Designing a minibinder against O-acetylhomoserine sulfhydrylase

Let's begin with an arginine. It sits in a loop of our target, the O-acetylhomoserine sulfhydrylase / O-succinylhomoserine sulfhydrylase of Alphaproteobacteria, where it meets both backbone and side chains of a 63-residue minibinder. All the structures and binding effects here come from computation, not measurement.

Here is the target: MDYSDEHLRDVLKSTKVIACVGVSTNPVRPSYYVARYLTLKGYTVIGVNPGHAGKTLFGQTIAASLSDIPDTANVDMVDIFRRPEAVPGIVDEAIATLPHLRTIWMQIGVIHAEAAQKAESAGLTVIQNRCPKIEYQRLFGELRMGGFNTGVISSKL

And here is the starting binder: MRDLTDAELATGIIFGDTDEEAIAKARELFRHRGLPFDPDDPEDIEQLERIFEALAEEIVKNR

Predicted structure:
């Protein structure tokens, strides 16, 4: 799957509220640091994980399911951190319950052609096998700033 | 028994059923580099993130 830089920029610029399905509260998980990064860039990030429901993550309460997110939250992107076999059910629920949804974003390692086609047939934009953090950093010319990044690889070596 | 590749370990960290399984795979990923991993050390967490981003770029490029 090849996506033009212009297309990816348009998706990221038009997005405001992201539901992260499969989010974790443990920093070892990519879903955690991606959610943190997107929050720092001004997105509202609502975690979705029945195992963490009720906990607060980056200023939002984690929902048990997509259907538990109120319509007034205006979720316009679902970012999926689940294995490919779980994707069809997530896409079905997202289409059925999120009236402002514009984009299904499947994380690195998440590809499901049938679910992608279903979402596209419903009028949604679909991105597969990409990370919105990595694409945001690459597309907007962002460099890791200052001392927060500069010494990490050396302090344990 | 076959050693897991870095990509297989990364997948287990992303999708593993429990945080304990994810931590075990992160330790193995660091062991491949001759390093210990402490999940409570912010520097180790930051290094893990850098390793993921390097692996992710490789996975995307090879698809």
């Amino acid at each position: 799957m090849d996506y033009s830089d212009e297309h990816l920029r348009d998706v990221l610029k038009s997005t405001k509220v992201i539901a992260c399905v499969g989010v974790s509260t443990n920093p070892v998980r990519p879903s955690y640091y991606v959610a943190r990064y997107l929050t720092l860039k001004g997105y509202t990030v609502i975690g979705v994980n029945p195992g963490h429901a009720g906990k607060t993550l980056f200023g939002q309460t984690i929902a048990a399911s997509l259907s538990d997110i109120p319509d007034t939250a205006n979720v316009d992107m679902v970012d999926i951190f689940r294995r490919p076999e779980a994707v069809p059910g997530i896409v079905d629920e997202a289409i059925a319950t999120l009236p402002h949804l514009r984009t299904i974003w499947m994380q690195i390692g998440v590809i499901h052609a049938e679910a992608a086609q279903k979402a596209e047939s419903a009028g949604l934009t679909v991105i597969q096998n990409r990370c919105p953090k990595i694409e945001y950093q690459r597309l907007f010319g962002e460099l890791r700033m200052g001392g927060f990044n500069t010494g990490v690889i050396s302090s344990k070596l | 028994m076959r050693d897991l590749t870095d990509a297989e370990l990364a997948t287990g960290i992303i999708f593993g059923d429990t945080d304990e399984e994810a931590i075990a795979k992160a330790r193995e990923l660091f062991r491949h580099r001759g390093l210990p991993f402490d999940p409570d050390d912010p520097e180790d967490i930051e290094q893990l993130e850098r390793i993921f981003e390097a692996l992710a770029e490789e996975i995307v490029k090879n698809r």

That arginine is target Arg29. It hydrogen-bonds to the binder's backbone around the end of helix 1 and forms a salt bridge with binder Asp19. Nearby, binder Phe15 lies against target Phe81, Arg82, Arg83 and Val110, while the binder's third helix runs from target Val28 past Tyr33 and Lys133 to Ile108. Each candidate is made from, and compared with, the best design so far, which we call the parent.

1. I45P, in helix 3, is predicted to diminish binding sharply. The isoleucine rests on target Pro27 and Val28; proline keeps no lasting contact, and the binder shifts. Lost hydrophobic packing and proline's poor fit in helices may both contribute. We keep the parent.

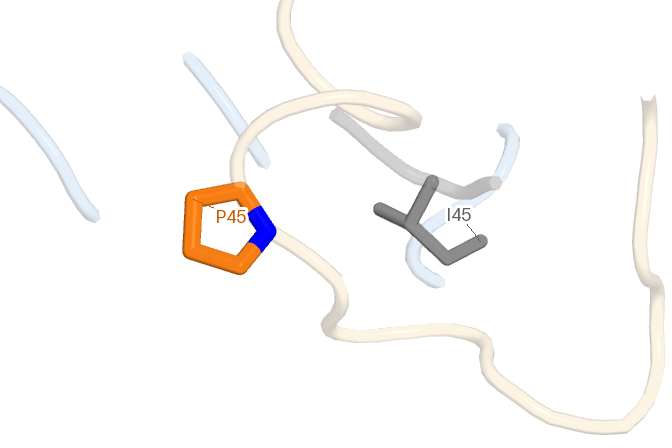
I45P, with the old binder laid onto the new pose: the old side chain is gray, the new one orange, and target residues, blue in these close-ups, are too distant to appear here. Dashes in these pictures mark polar contacts in a single prediction; the discussion ignores those that don't recur across predictions.

2. With E53D, predicted binding is about the same. The shorter acid in helix 3 still forms a salt bridge with target Lys133, though it no longer touches Ile134. Charge may matter more than reach here. The mutation is not kept.

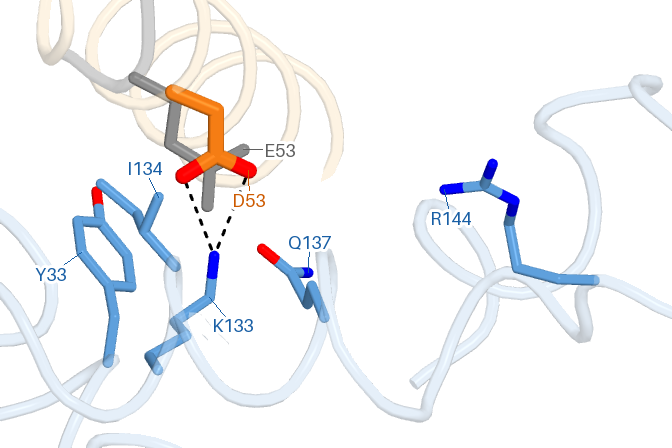
E53D beside target Tyr33, Lys133 and Ile134.

3. I23W/D44I/F52V is predicted to diminish binding greatly and is dropped. In the parent, binder Ile23 touches target Val28, binder Phe52 covers target Pro30 and Tyr33, and binder Asp44 has no stable partner. The candidate cannot be placed reliably, so crowding by tryptophan or a gap left by valine remains conjecture.

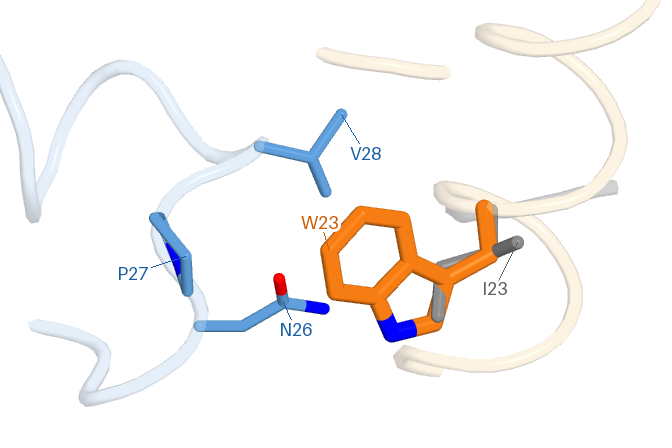
I23W with target Asn26, Pro27 and Val28.

4. E46L leaves predicted binding essentially unchanged. Neither glutamate nor leucine at this helix 3 position engages the target consistently, which probably explains why losing the charge matters so little. The parent stays.

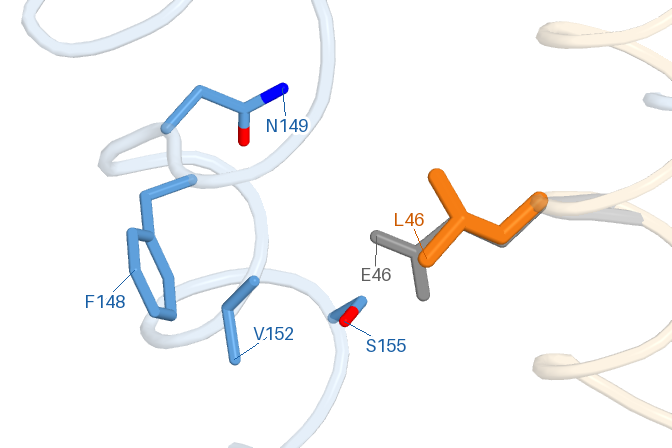
E46L near target Phe148, Asn149, Val152 and Ser155.

5. Next comes D19P/E49R/E53R, predicted to diminish binding severely. All these binder acids form salt bridges: Asp19 with target Arg29, Glu49 with target Arg36 and Lys133, and Glu53 with that same lysine. No dependable pose emerges for the candidate. Removing acids and adding arginines plausibly clashes with this positive surface, but we cannot single out one mutation, and none is kept.

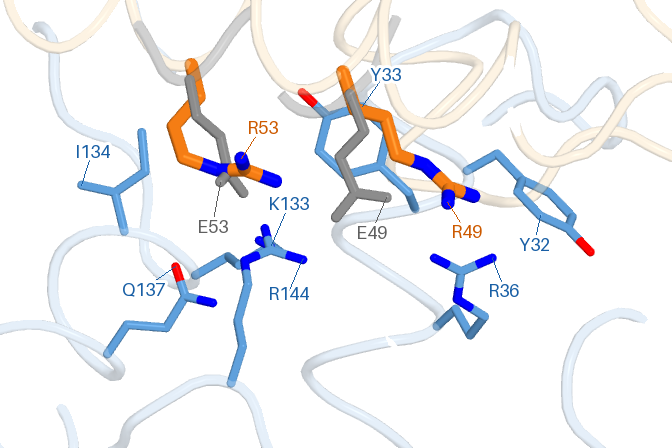
E49R/E53R laid onto the earlier design's pose, with target Tyr33, Arg36 and Lys133.

6. D19L/E43T/V60W is predicted to diminish binding, so the parent stands. In helix 2, Leu19 still touches target Asn26 but gives up the hydrogen bond to it and the salt bridge to Arg29. Binder position 43 remains unengaged, and Trp60 leans on target Arg130 as valine does. The lost polar contacts are the likeliest cause, though they are not tested alone.

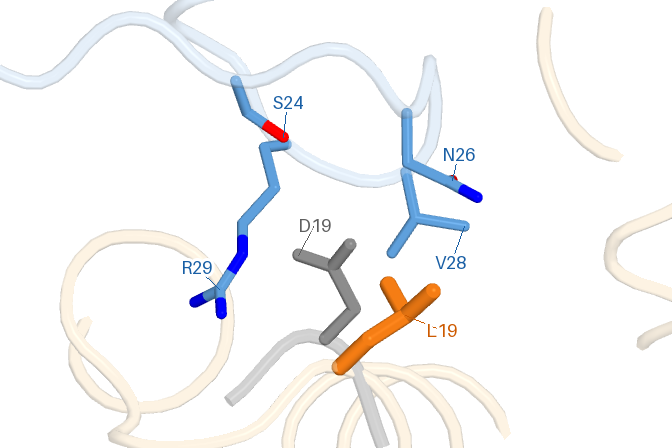
D19L among target Ser24, Asn26, Val28 and Arg29.

7. Q47L/V60A, both in helix 3, is predicted to boost binding. Position 47 has no persistent contact before or after. Position 60 exchanges packing against target Arg130 for a backbone hydrogen bond to Asn129, and binder Asp17 gains a salt bridge to target Arg83. Perhaps alanine lets the helix settle closer, but the credit belongs to the pair. This becomes the parent.

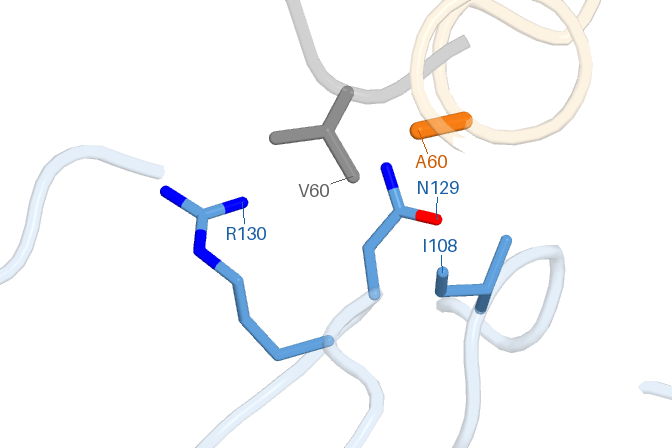
V60A with target Ile108, Asn129 and Arg130.

8. For D19L/L48Y/A60Q, the prediction is greatly diminished binding. Binder Tyr48 and Gln60 add hydrogen bonds to the target backbone at Val28 and Asn129, respectively. Yet the salt bridge to target Arg29 disappears, and helix 1 loses packing against target Val28, Pro30 and Phe81. The new bonds apparently cannot make up for this, and we discard the candidate.

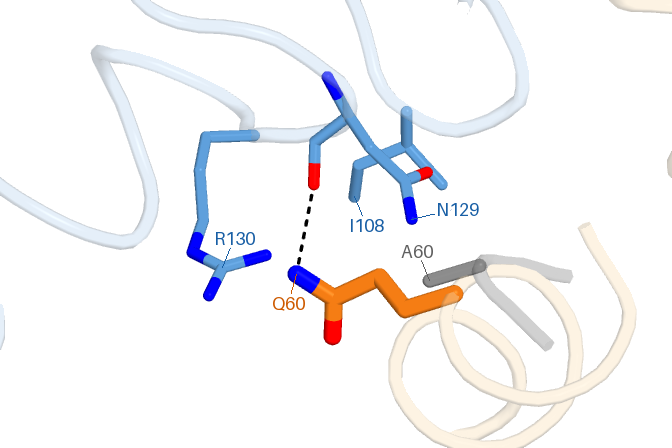
A60Q with target Ile108, Asn129 and Arg130.

9. K25Y/E49R makes little difference to predicted binding and is not adopted. Position 25, in helix 2, stays out of the interface. Binder Arg49 still lies against target Tyr33, but puts a positive charge beside Lys133 where the parent has a salt bridge. The contacts don't explain why that costs so little, although the retained packing may help.

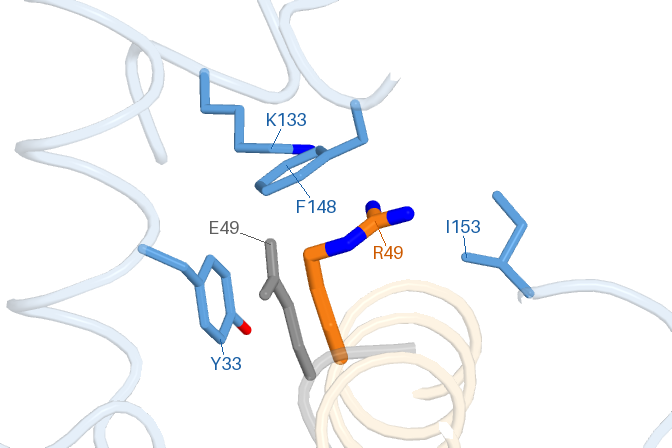
E49R beside target Tyr33, Lys133, Phe148 and Ile153.

10. At the binder's C-terminus, R63Q is predicted to boost binding. Arginine finds no steady partner, whereas glutamine hydrogen-bonds to the backbone of target Gly109 and nestles against that residue and Ile111. A shorter, neutral amide seems to suit this loop, and here the mutation is tested alone. We carry it forward.

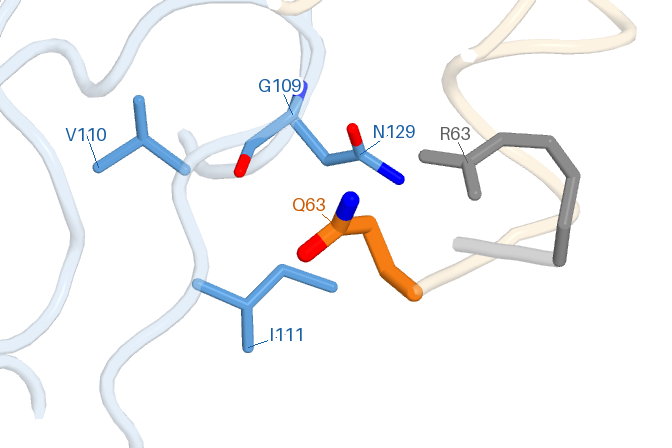
R63Q, with the old binder laid onto the new pose, beside target Gly109, Val110, Ile111 and Asn129.

11. Predicted binding holds about level with F15L/R33K. Binder Leu15 keeps phenylalanine's contacts with target Phe81, Arg82 and Val110, but not Arg83. Binder position 33 loses only a glancing contact with the target's tail, and binder Gln63 loses its hydrogen bond. An aromatic ring appears optional at position 15, but the parent stays.

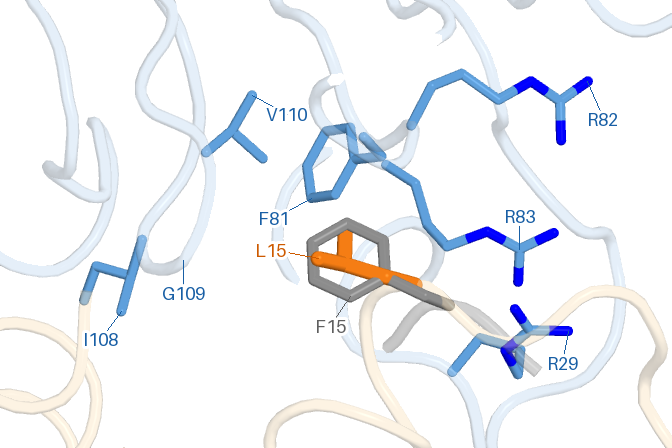
F15L among target Phe81, Arg82, Arg83 and Val110.

12. I59H, late in helix 3, is predicted to diminish binding. Histidine trades hydrophobic contact with target Ile108 for a hydrogen bond to Asn129. Meanwhile, binder Ala60 loses its own bond to that asparagine, and binder Gln63 lets go of target Gly109. Isoleucine may help seat this whole end of the helix, and we retain it.

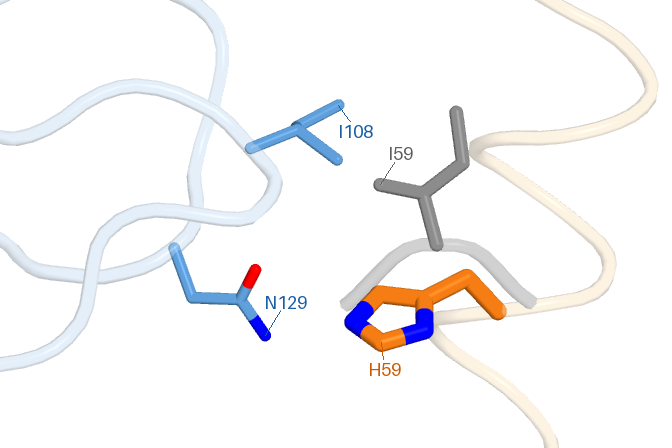
I59H, with the old binder laid onto the new pose, beside target Ile108 and Asn129.

13. In helix 1, I14Q has no appreciable effect on predicted binding. Glutamine preserves the contact with target Pro30, reaches Phe81 and hydrogen-bonds to the Ser31 backbone, while its own backbone bonds to Arg29. Binder Phe15, however, loses touch with target Phe81. Gains and losses may cancel, and the parent is unchanged.

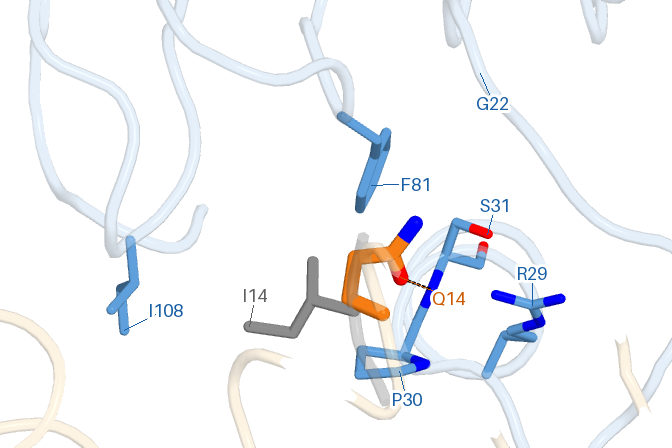
I14Q with target Arg29, Pro30, Ser31 and Phe81.

14. G16S/R33L/Q63R is predicted to diminish binding steeply and is set aside. Binder Ser16 keeps the backbone bond to target Arg29, and binder position 33 gives up only a faint contact. Restoring Arg63 removes glutamine's hydrogen bond and packing, leaving it just grazing target Gly109. That reversal probably contributes, given candidate 10, but may not explain so large a drop.

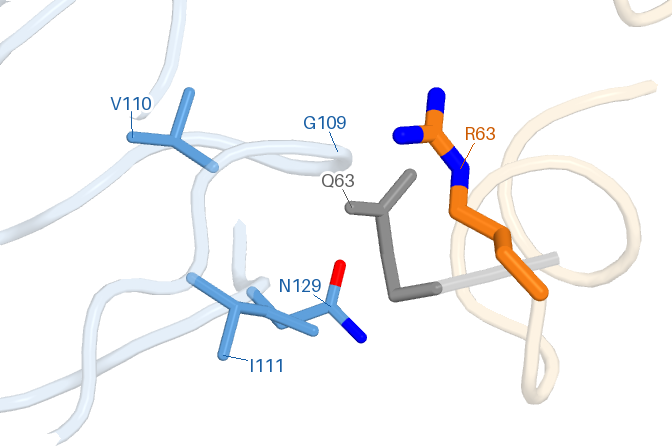
Q63R near target Gly109, Val110, Ile111 and Asn129.

15. With D19P/L47Q/E49R, binding is predicted to diminish drastically. The mutations remove the acids that pair with target Arg29 and Lys133, plus a leucine that brushes target Ile153 and Leu157. No trustworthy pose shows us the new contacts. Since candidate 9 tolerates E49R, suspicion falls more on D19P, though L47Q may share the blame. We keep the parent.

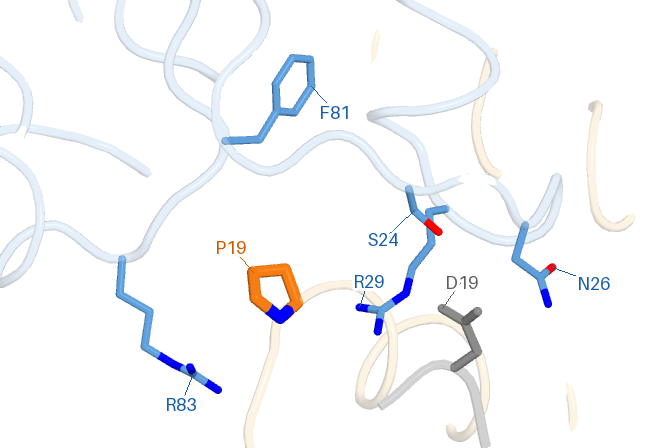
D19P laid onto the earlier design's pose, with target Ser24, Asn26 and Arg29.

16. T18E is predicted neither to boost nor to diminish binding noticeably. This binder loop residue bonds to target Arg29 through its backbone, which glutamate supplies as readily as threonine. The added charge finds no salt bridge, and binder Gln63 loses its hydrogen bond to target Gly109. Threonine stays.

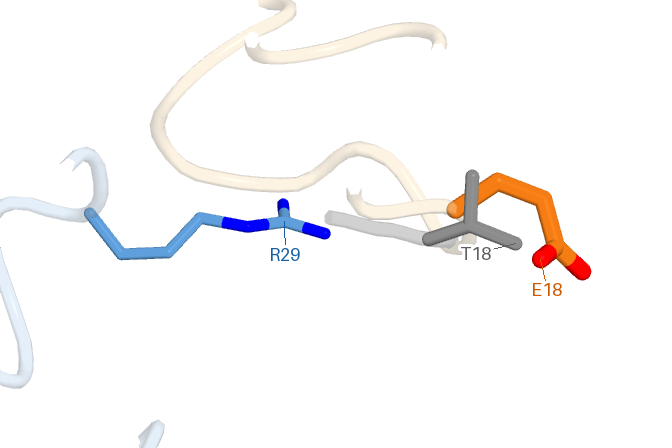
T18E beside target Arg29.

17. Now take R50W/A60H, in helix 3, which is predicted to diminish binding. Tryptophan removes a like charge near target Arg144, but loses packing against Ile153 and only skims Met145. Binder His60 engages target Arg130 instead of Asn129, while binder Ile59 and Gln63 part from target Ile108 and Gly109, respectively. Disturbing that end may outweigh the salt bridges gained elsewhere. Neither mutation is kept.

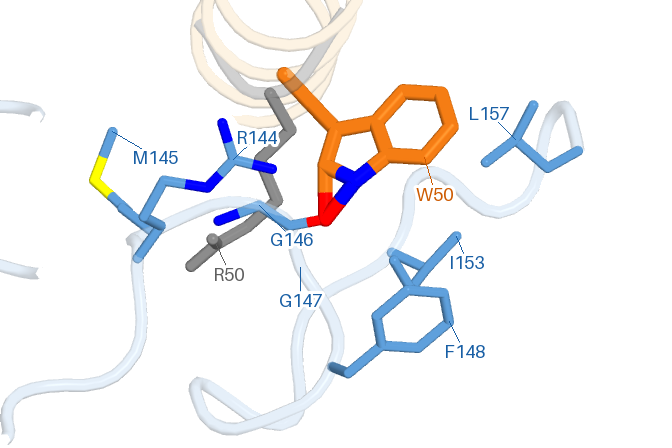
R50W with target Arg144, Met145 and Ile153.

18. T11L/G16A/F52L is predicted to boost binding. In helix 1, Leu11 comes into light contact with target Ile108 and Gly109. Binder Ala16 preserves the backbone bond to target Arg29, and binder Leu52 still covers target Pro30 and Tyr33. Elsewhere, binder Phe15 gains target Gly109 while losing Phe81, binder Ala56 regains target Ile108, and the backbone bonds from binder Thr18 and Ala60 lapse. The benefit may come from a general repacking, with no single mutation identifiable as its source. This becomes the parent.

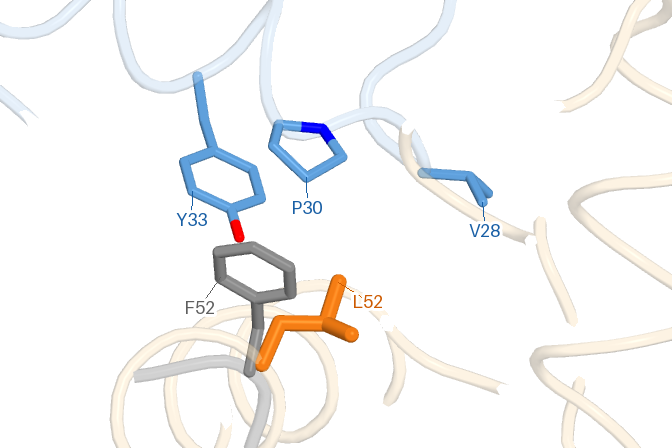
F52L against target Val28, Pro30 and Tyr33.

19. T18S/L55I leaves predicted binding much as it is. Serine, like threonine in the parent's loop, only grazes target Arg29, and binder position 55 has no regular target contact either way. Conservative changes at the margins seem to matter little, and we do not adopt these.

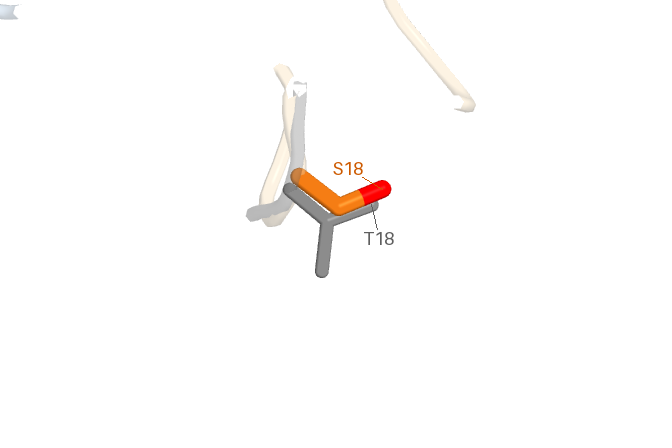
T18S, with no target residue near enough to be drawn.

The best design overall is candidate 18, carrying T11L/G16A/Q47L/F52L/V60A/R63Q. Together these mutations are predicted to boost binding greatly over the start, and the interface is modelled with confidence.

Here is its sequence: MRDLTDAELALGIIFADTDEEAIAKARELFRHRGLPFDPDDPEDIELLERILEALAEEIAKNQ

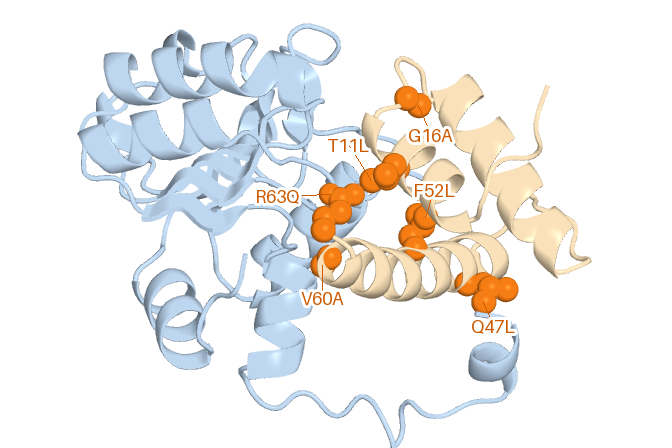
The whole final complex, with the target pale blue, the binder pale orange and side chains that differ from the start as orange spheres.

So what does this target want? The predictions favor surrounding target Arg29 with backbone hydrogen bonds from binder positions 13 and 16 and an aspartate at 19. Every candidate replacing that aspartate fares worse, though always with other mutations present. Binder Asp17 and an acid at 53 complement target Arg83 and Lys133, while the charge at binder position 49 looks more negotiable.

They also favor hydrophobic cover: binder Ile23, Ile45 and Leu48 around target Val28, phenylalanine or leucine at binder positions 15 and 52, and binder Ile59 against target Ile108. At the binder's C-terminal end, the preferred combination is a small alanine at 60 and a neutral glutamine at 63. Finally, the predictions argue against proline at binder positions 19 and 45, against stripping away several interface acids together, and against adding hydrogen bonds at the expense of the packing at the end of helix 3.